Fitting a nanobody to a bacterial dehydratase

Where a helix, a strand and loops meet, a protein surface poses a mixed chemical problem. Oily side chains favor being covered, while polar groups need new partners for any water they lose. Our site is such a junction on a putative bacterial pterin-4-alpha-carbinolamine dehydratase, and our binder is a nanobody.

Target: MLLHEIAKFRLHQFITLMWAEVDSKLTRTFQFSNFVEAWGFMTKVALLAEKMNHHPEWSNVYNKVEIHLTTHDSGNTVTNKDRELALAIDRLLM

Starting nanobody: QVQLQESGGGLVQPGGSLRLSCAASGFTSPIYAYGWFRQAPGKEREFVAASMTASGLTNYADSVKGRFTISTDNAKNTVYLQMNSLNSGDTAVYYCAANDRTKGPLRGPSAYDYWGQGTQVTVSS

In silico complex, binder last:
């Protein structure tokens, strides 16, 4: 059955268009109108991360949030866990 | 200079269809998302639909779900709104919006830095 492989290929393509792979991490910077909006976003990401048992490396300066996703158990490489969390994060902004 | 230009508005009978187009030009960064909003006389501007360009994720206002479809042609920097089964409640000026960076939830107008001038859609018999 090729459906699972097609879905994995599509997920990879979507993630690489919006998230950059830098130093074996999926990396993206988000900029909001103000700190309250940035913090609200981070709070929702924290809940998603805990639900998915997969947590980001991240930072926040005022209205900017930088997120890095990598899988420690895989030798600090990008896996489908990282891609699934990246997609879930993008969906928060729909 | 960034510009968004809507087209395809007009007069249509109840139950009819229209397709709006919005051509984006002047962006120096890739467009992250498109939105459609509408404003009826005496009312606040309301969200209609949004699409993230890379993922193709979409969202719709409850009042248009199942009747309207947002789509994009990323090669042409163009977003469309197919509006079916139109009723008098859909009469409004429709605005195209876009951004090239993340600013918050796409249902909110503050998520978008760039706006078109609007196109009138009138549903009457």

All structures and outcomes here come from a prediction model, with no experimental check. Numbering runs sequentially along each chain, not by an antibody scheme. Each candidate carries one mutation in the nanobody and is compared with the template, the best design so far. At the start, the model cannot place the nanobody on the target with confidence.

Q: What does serine 55 to valine do in CDR2, the second binding loop, where the serine has no reliable contacts?

A: Predicted binding is unchanged. The pose stays uncertain, and the template keeps serine.

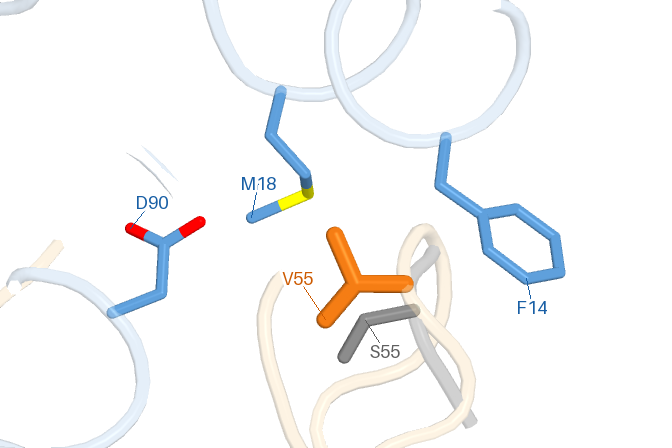
Serine 55 to valine near target Phe14, Met18 and Asp90, with the old side chain gray, the new one orange and target residues blue. Each close-up shows one of several predicted models, with close polar atoms joined by dashes; a bond that most other predictions lack is treated as absent in the text.

Q: Thr102 in CDR3 also has no established partner. How does threonine 102 to arginine fare?

A: It scores below the template and is dropped. Without a dependable pose, contacts cannot explain why.

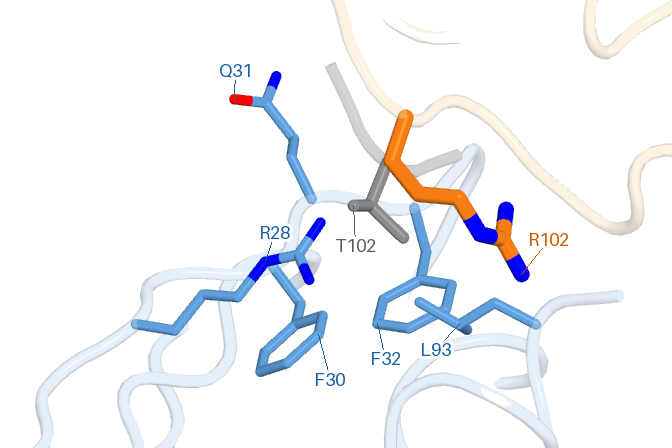
Threonine 102 to arginine, with target Phe30, Phe32 and Leu93.

Q: What about leucine 106 to tryptophan, at another CDR3 position with no defined contacts?

A: Predicted affinity holds level. The large ring does not settle the pose, and leucine stays.

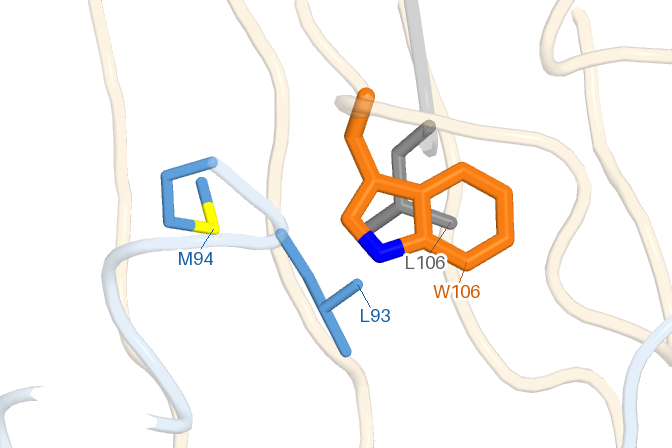
Leucine 106 to tryptophan, with target Leu93 and Met94.

Q: Met52 in CDR2 has no known partner so far. What follows from methionine 52 to leucine?

A: The swap is expected to hurt, so methionine remains. The placement is too uncertain to suggest a cause.

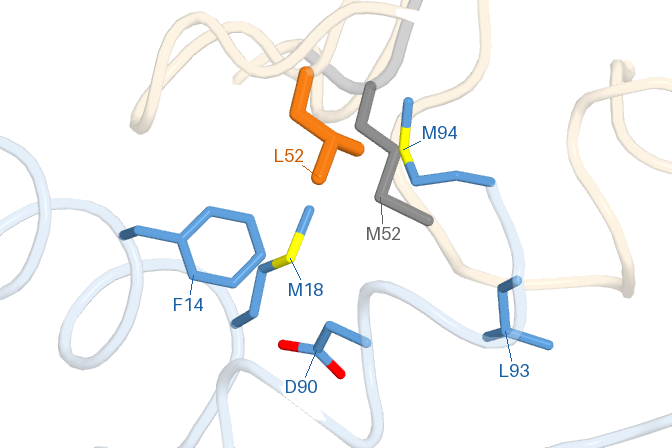
Methionine 52 to leucine, with target Met18, Leu93 and Met94.

Q: How does asparagine 59 to arginine affect CDR2, where the asparagine has no clear contacts?

A: Predicted binding is about the same. Arg59 rests against the target's last residue, Met94, but the mutation is not adopted.

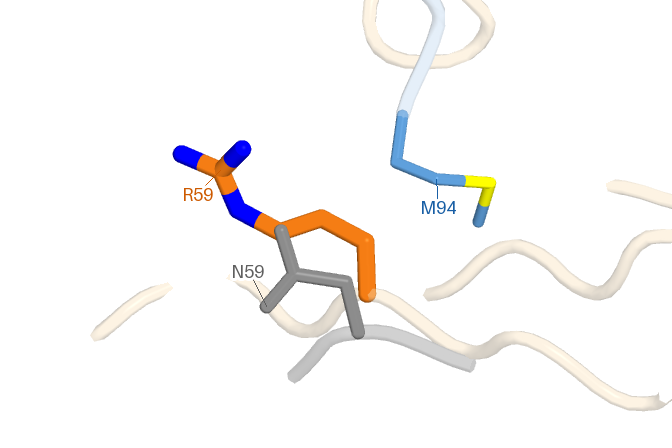
Asparagine 59 to arginine, with target Met94.

Q: Back at the unplaced Thr102, what does threonine 102 to leucine do?

A: Predicted binding is improved, and this becomes the template. Leu102 nestles against the target's Phe30, Phe32 and Leu93. Covering that oily cluster probably anchors the loop, which would also account for charged arginine faring poorly.

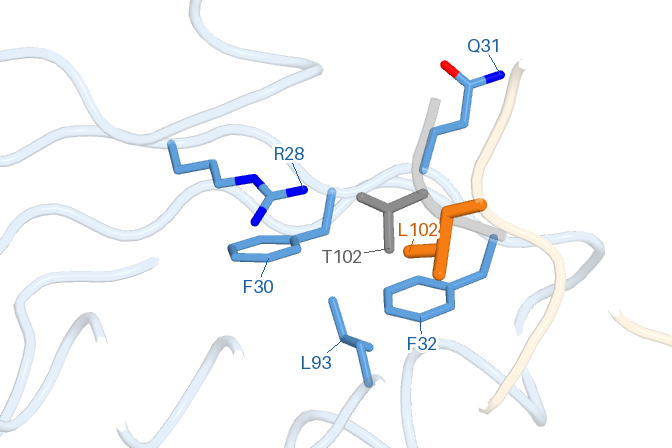
Threonine 102 to leucine, with target Phe30, Phe32 and Leu93.

Q: Ala50 in CDR2 only grazes the target's Met94. What comes of alanine 50 to leucine?

A: Predicted affinity rises sharply, and the mutation is carried forward. Leu50 presses against Met94, plausibly filling space that alanine leaves empty.

Other contacts shift too, and may share in the gain. The binder's Tyr32 trades a hydrogen bond to target Arg28 for one to the backbone of target Gln31, and settles against target Thr16. Binder Arg101 now meets Gln31, while binder Leu106 stops packing on Met94.

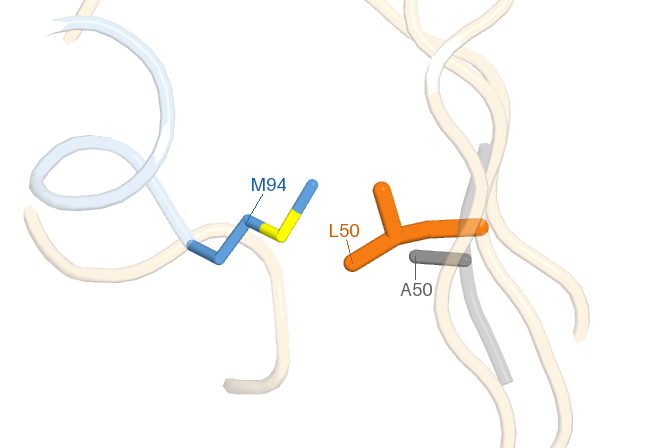
Alanine 50 to leucine, with target Met94.

Q: With Leu50 against the target's Met94, what does leucine 50 to tyrosine bring?

A: Predicted binding is greatly reduced, and the pose becomes uncertain. Tyrosine's polar tip may be hard to accommodate here. Leucine stays.

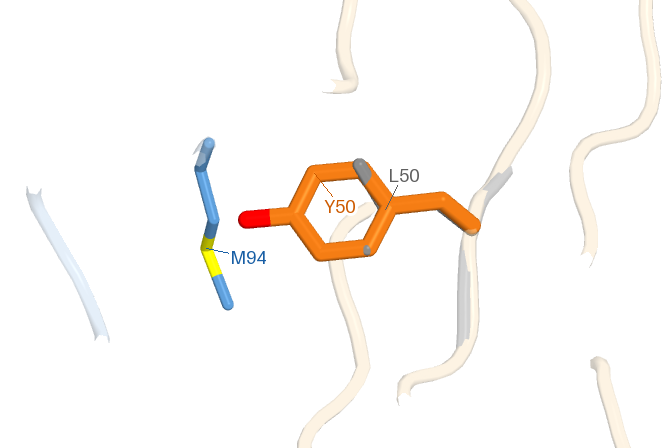
Leucine 50 to tyrosine, laid onto the template's pose, with target Met94.

Q: Arg101 in CDR3 lies against the target's Gln31. How does arginine 101 to tyrosine compare?

A: It scores level with the template, which keeps arginine. Tyr101 covers the same glutamine, suggesting that the charge is dispensable. In CDR1, Pro30 gains contact with target Gln13 and Tyr32 hydrogen-bonds to the backbone of target Thr16, without net benefit.

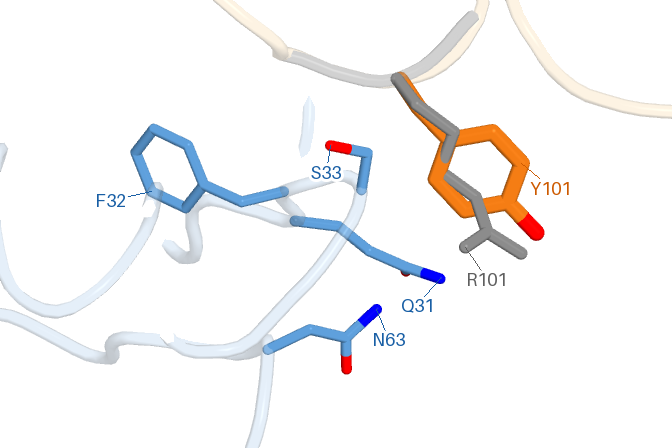
Arginine 101 to tyrosine, with target Gln31, Phe32 and Ser33.

Q: Leu102 sits on the target's oily cluster and makes backbone hydrogen bonds with target Gln31 and Ser33. What happens with leucine 102 to glutamate?

A: Predicted affinity falls steeply, no reliable pose survives, and the candidate is discarded. Burying a carboxylate among nonpolar side chains would cost it water and offer little in return.

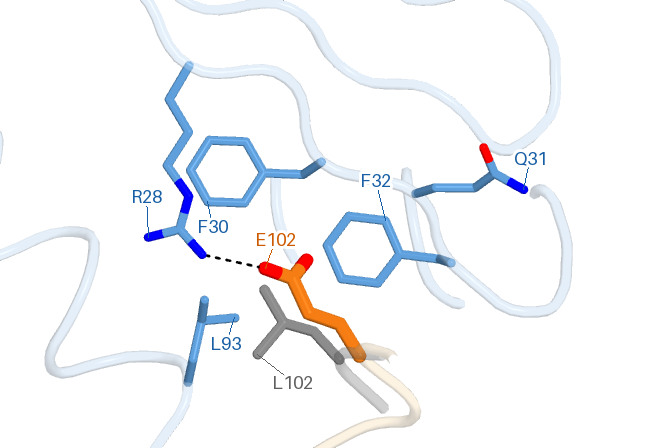
Leucine 102 to glutamate, with target Phe30, Phe32 and Leu93.

Q: Arg107 in CDR3 hydrogen-bonds to the target's Met94, backbone to backbone. What is the effect of arginine 107 to tyrosine?

A: It is predicted to diminish binding severely, so arginine stays. Tyr107 leans on Met94, but the backbone bond is gone and binder Asn59 loses its contact with that methionine. The ring may disturb the fit around the target's chain end.

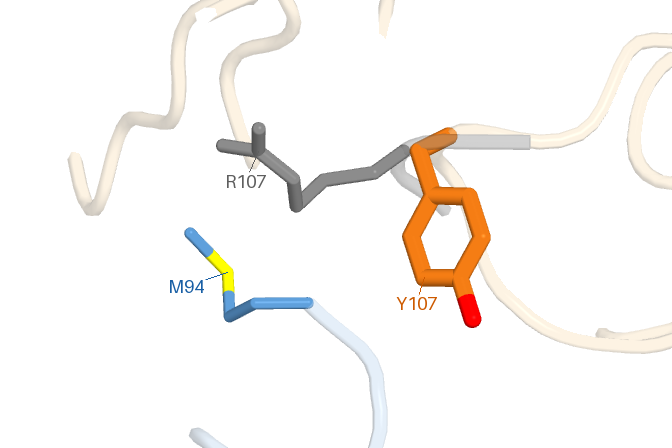
Arginine 107 to tyrosine, with target Met94.

Q: Leu102 touches target Phe30, Phe32 and Leu93. Where does leucine 102 to tyrosine lead?

A: Predicted binding is essentially unchanged, and leucine is retained. Tyr102 covers Phe32 and Leu93 but gives up Phe30 and the backbone bonds. Binder Tyr32 returns to target Arg28, leaving target Thr16 and Gln31, and binder Arg101 also leaves Gln31. An uncharged ring seems acceptable in a somewhat different arrangement.

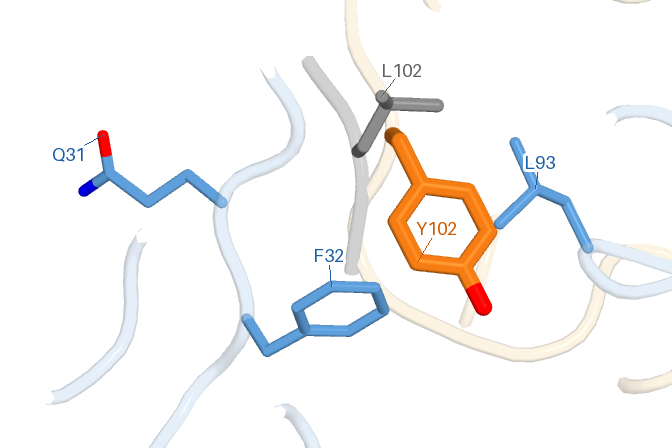
Leucine 102 to tyrosine, the old binder laid onto the new pose, with target Gln31, Phe32 and Leu93.

Q: Ala54 in CDR2 rests on the target's Leu17 and Met18. What does alanine 54 to glycine do?

A: It is expected to help, and it joins the template. Gly54 only brushes those residues, so added contact is not the explanation. Losing the methyl may relieve crowding or let the loop bend more comfortably.

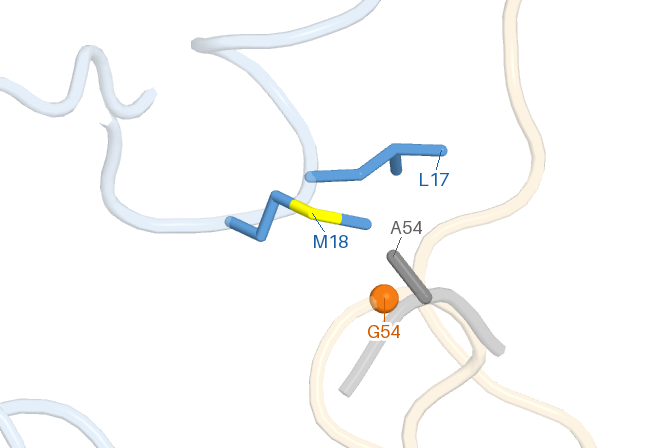
Alanine 54 to glycine, with target Leu17 and Met18.

Q: Starting from that light touch on target Leu17 and Met18, how does glycine 54 to threonine fare?

A: Predicted binding is reduced, and glycine stays. Thr54 restores packing on both, but binder Leu57 loses its hold on target Met94. A side chain here may push the loop out of position.

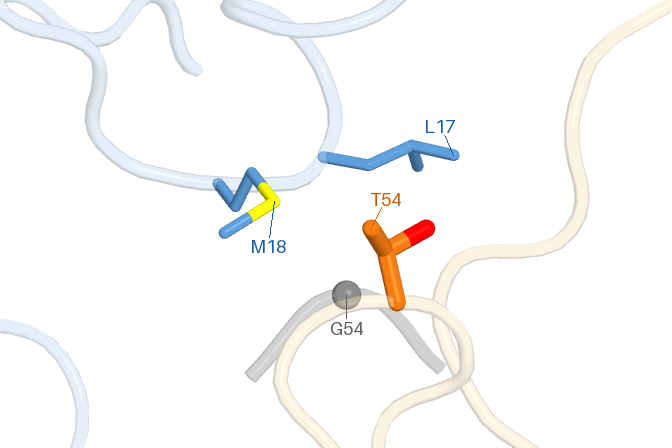
Glycine 54 to threonine, with target Leu17 and Met18.

Q: Leu57 in CDR2 contacts the target's Leu87 and Met94. What about leucine 57 to valine?

A: Predicted affinity is about level, and the template stands. The shorter valine only skims Met94, and binder Gly104 loses a hydrogen bond to target Glu37. Perhaps in compensation, binder Leu50 closes on Met94 and binder Arg101 meets target Ser33.

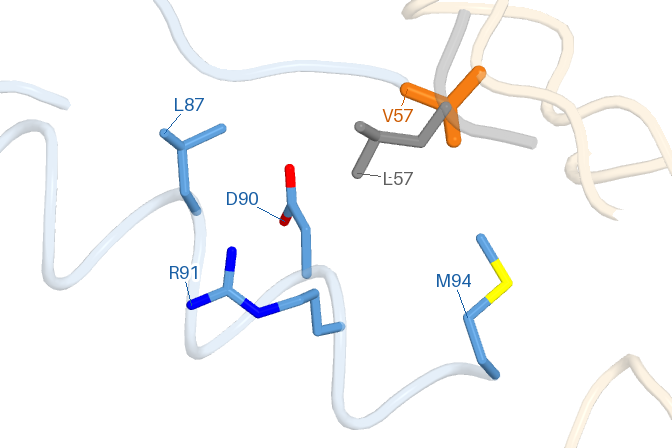
Leucine 57 to valine, with target Leu87 and Met94.

Q: Gly104 in CDR3 hydrogen-bonds through its backbone to the target's Glu37. What results from glycine 104 to proline?

A: The mutation is predicted to boost binding and is kept. Proline has no backbone NH to donate, but its ring lies against target Phe32 and Leu93. That nonpolar contact, perhaps with a stiffer loop, seems to outweigh the lost bond.

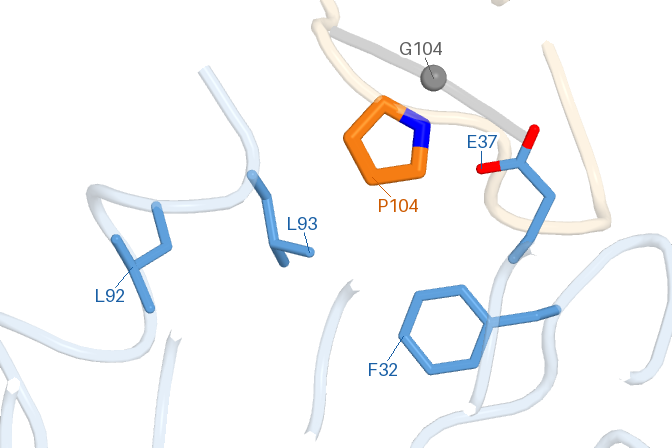
Glycine 104 to proline, with target Phe32, Glu37 and Leu93.

Q: Leu106 packs against target Leu93 and makes backbone hydrogen bonds with both Leu93 and Met94. What does leucine 106 to glycine do?

A: It scores far below the template, with no trustworthy pose, so leucine stays. Glycine removes the packing and probably loosens the backbone that makes those bonds.

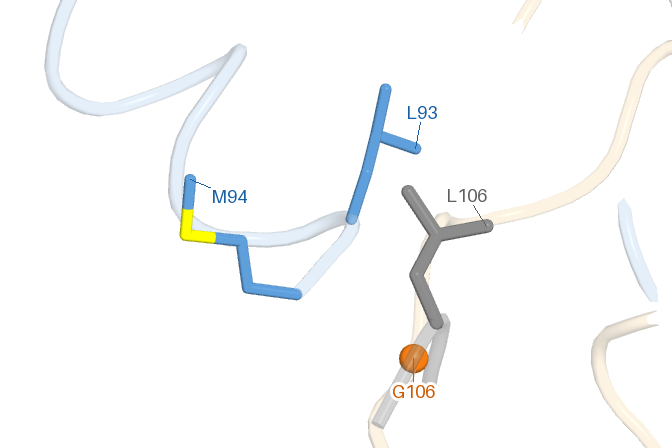
Leucine 106 to glycine, laid onto the template's pose, with target Leu93 and Met94.

Q: In the current template, Leu50 only just reaches the target's Met94. How does leucine 50 to phenylalanine compare?

A: Predicted binding is unchanged, and leucine remains. Phe50 makes fuller contact with Met94, but binder Met52 loses that partner and binder Leu57 loses target Leu87. Since a plain ring fits, tyrosine's hydroxyl may have been its problem, though that candidate came from an earlier template.

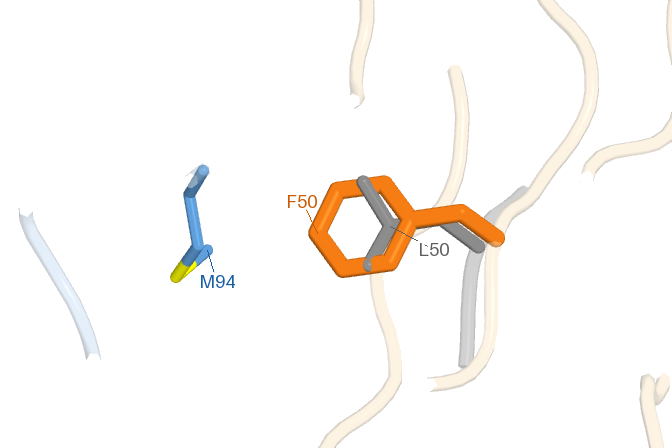
Leucine 50 to phenylalanine, with target Met94.

Q: Pro104 sits against the target's Phe32 and Leu93. What follows from proline 104 to phenylalanine?

A: Predicted affinity falls, and proline is kept. Phe104 retains both contacts and reaches target Gly40, Phe41 and Lys44. The wider reach may not make up for crowding or the loss of proline's rigidity.

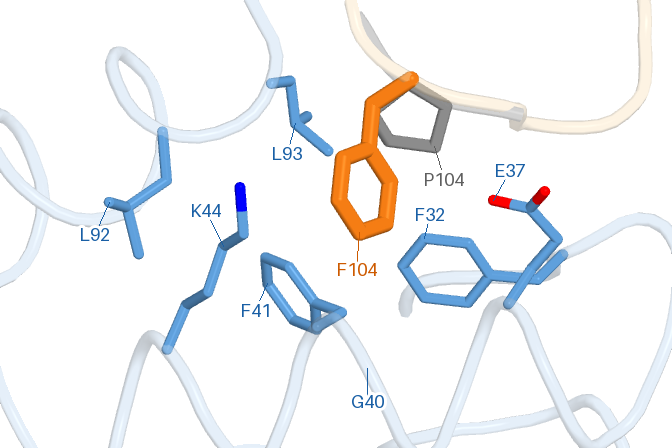
Proline 104 to phenylalanine, with target Phe32, Phe41, Lys44 and Leu93.

The best design combines threonine 102 to leucine, alanine 50 to leucine, alanine 54 to glycine and glycine 104 to proline. It scores far above the start, and its predicted interface is confident.

Final nanobody: QVQLQESGGGLVQPGGSLRLSCAASGFTSPIYAYGWFRQAPGKEREFVALSMTGSGLTNYADSVKGRFTISTDNAKNTVYLQMNSLNSGDTAVYYCAANDRLKPPLRGPSAYDYWGQGTQVTVSS

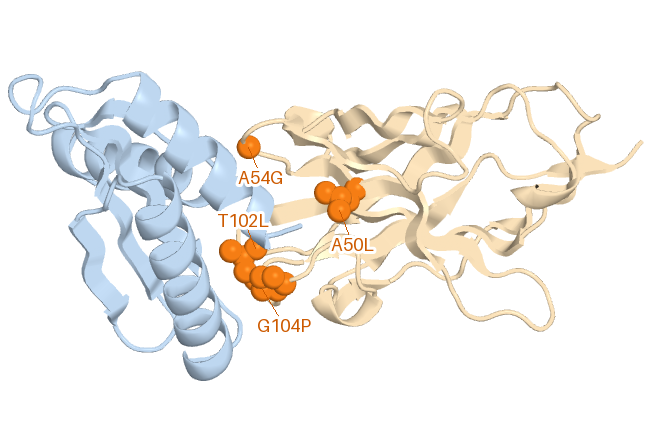
The final complex, with the target pale blue, the binder pale orange and side chains that differ from the start as orange spheres.

So what does this target want? The predictions favor nonpolar cover for its Phe30, Phe32 and Leu93, supplied by leucine or tyrosine at binder position 102, a compact proline at 104 and leucine at 106. They also favor hydrogen bonds to its backbone, from binder Leu102 to target Gln31 and Ser33, and from binder Leu106 and Arg107 to the target's chain end.

Around target Met94, the modelled preference is leucine or phenylalanine at binder position 50, alongside Met52, Leu57 and Asn59. Glycine is favored at binder position 54, and binder Pro30 and Tyr32 cover target Leu17. Positions 57 and 101 of the binder appear more forgiving.

In the binder, the predictions argue against charge at 102, tyrosine at 50 or 107, glycine at 106, leucine at 52 and added bulk at 54 or 104. Extra contact does not reliably raise predicted affinity, especially when it costs a neighbor its grip.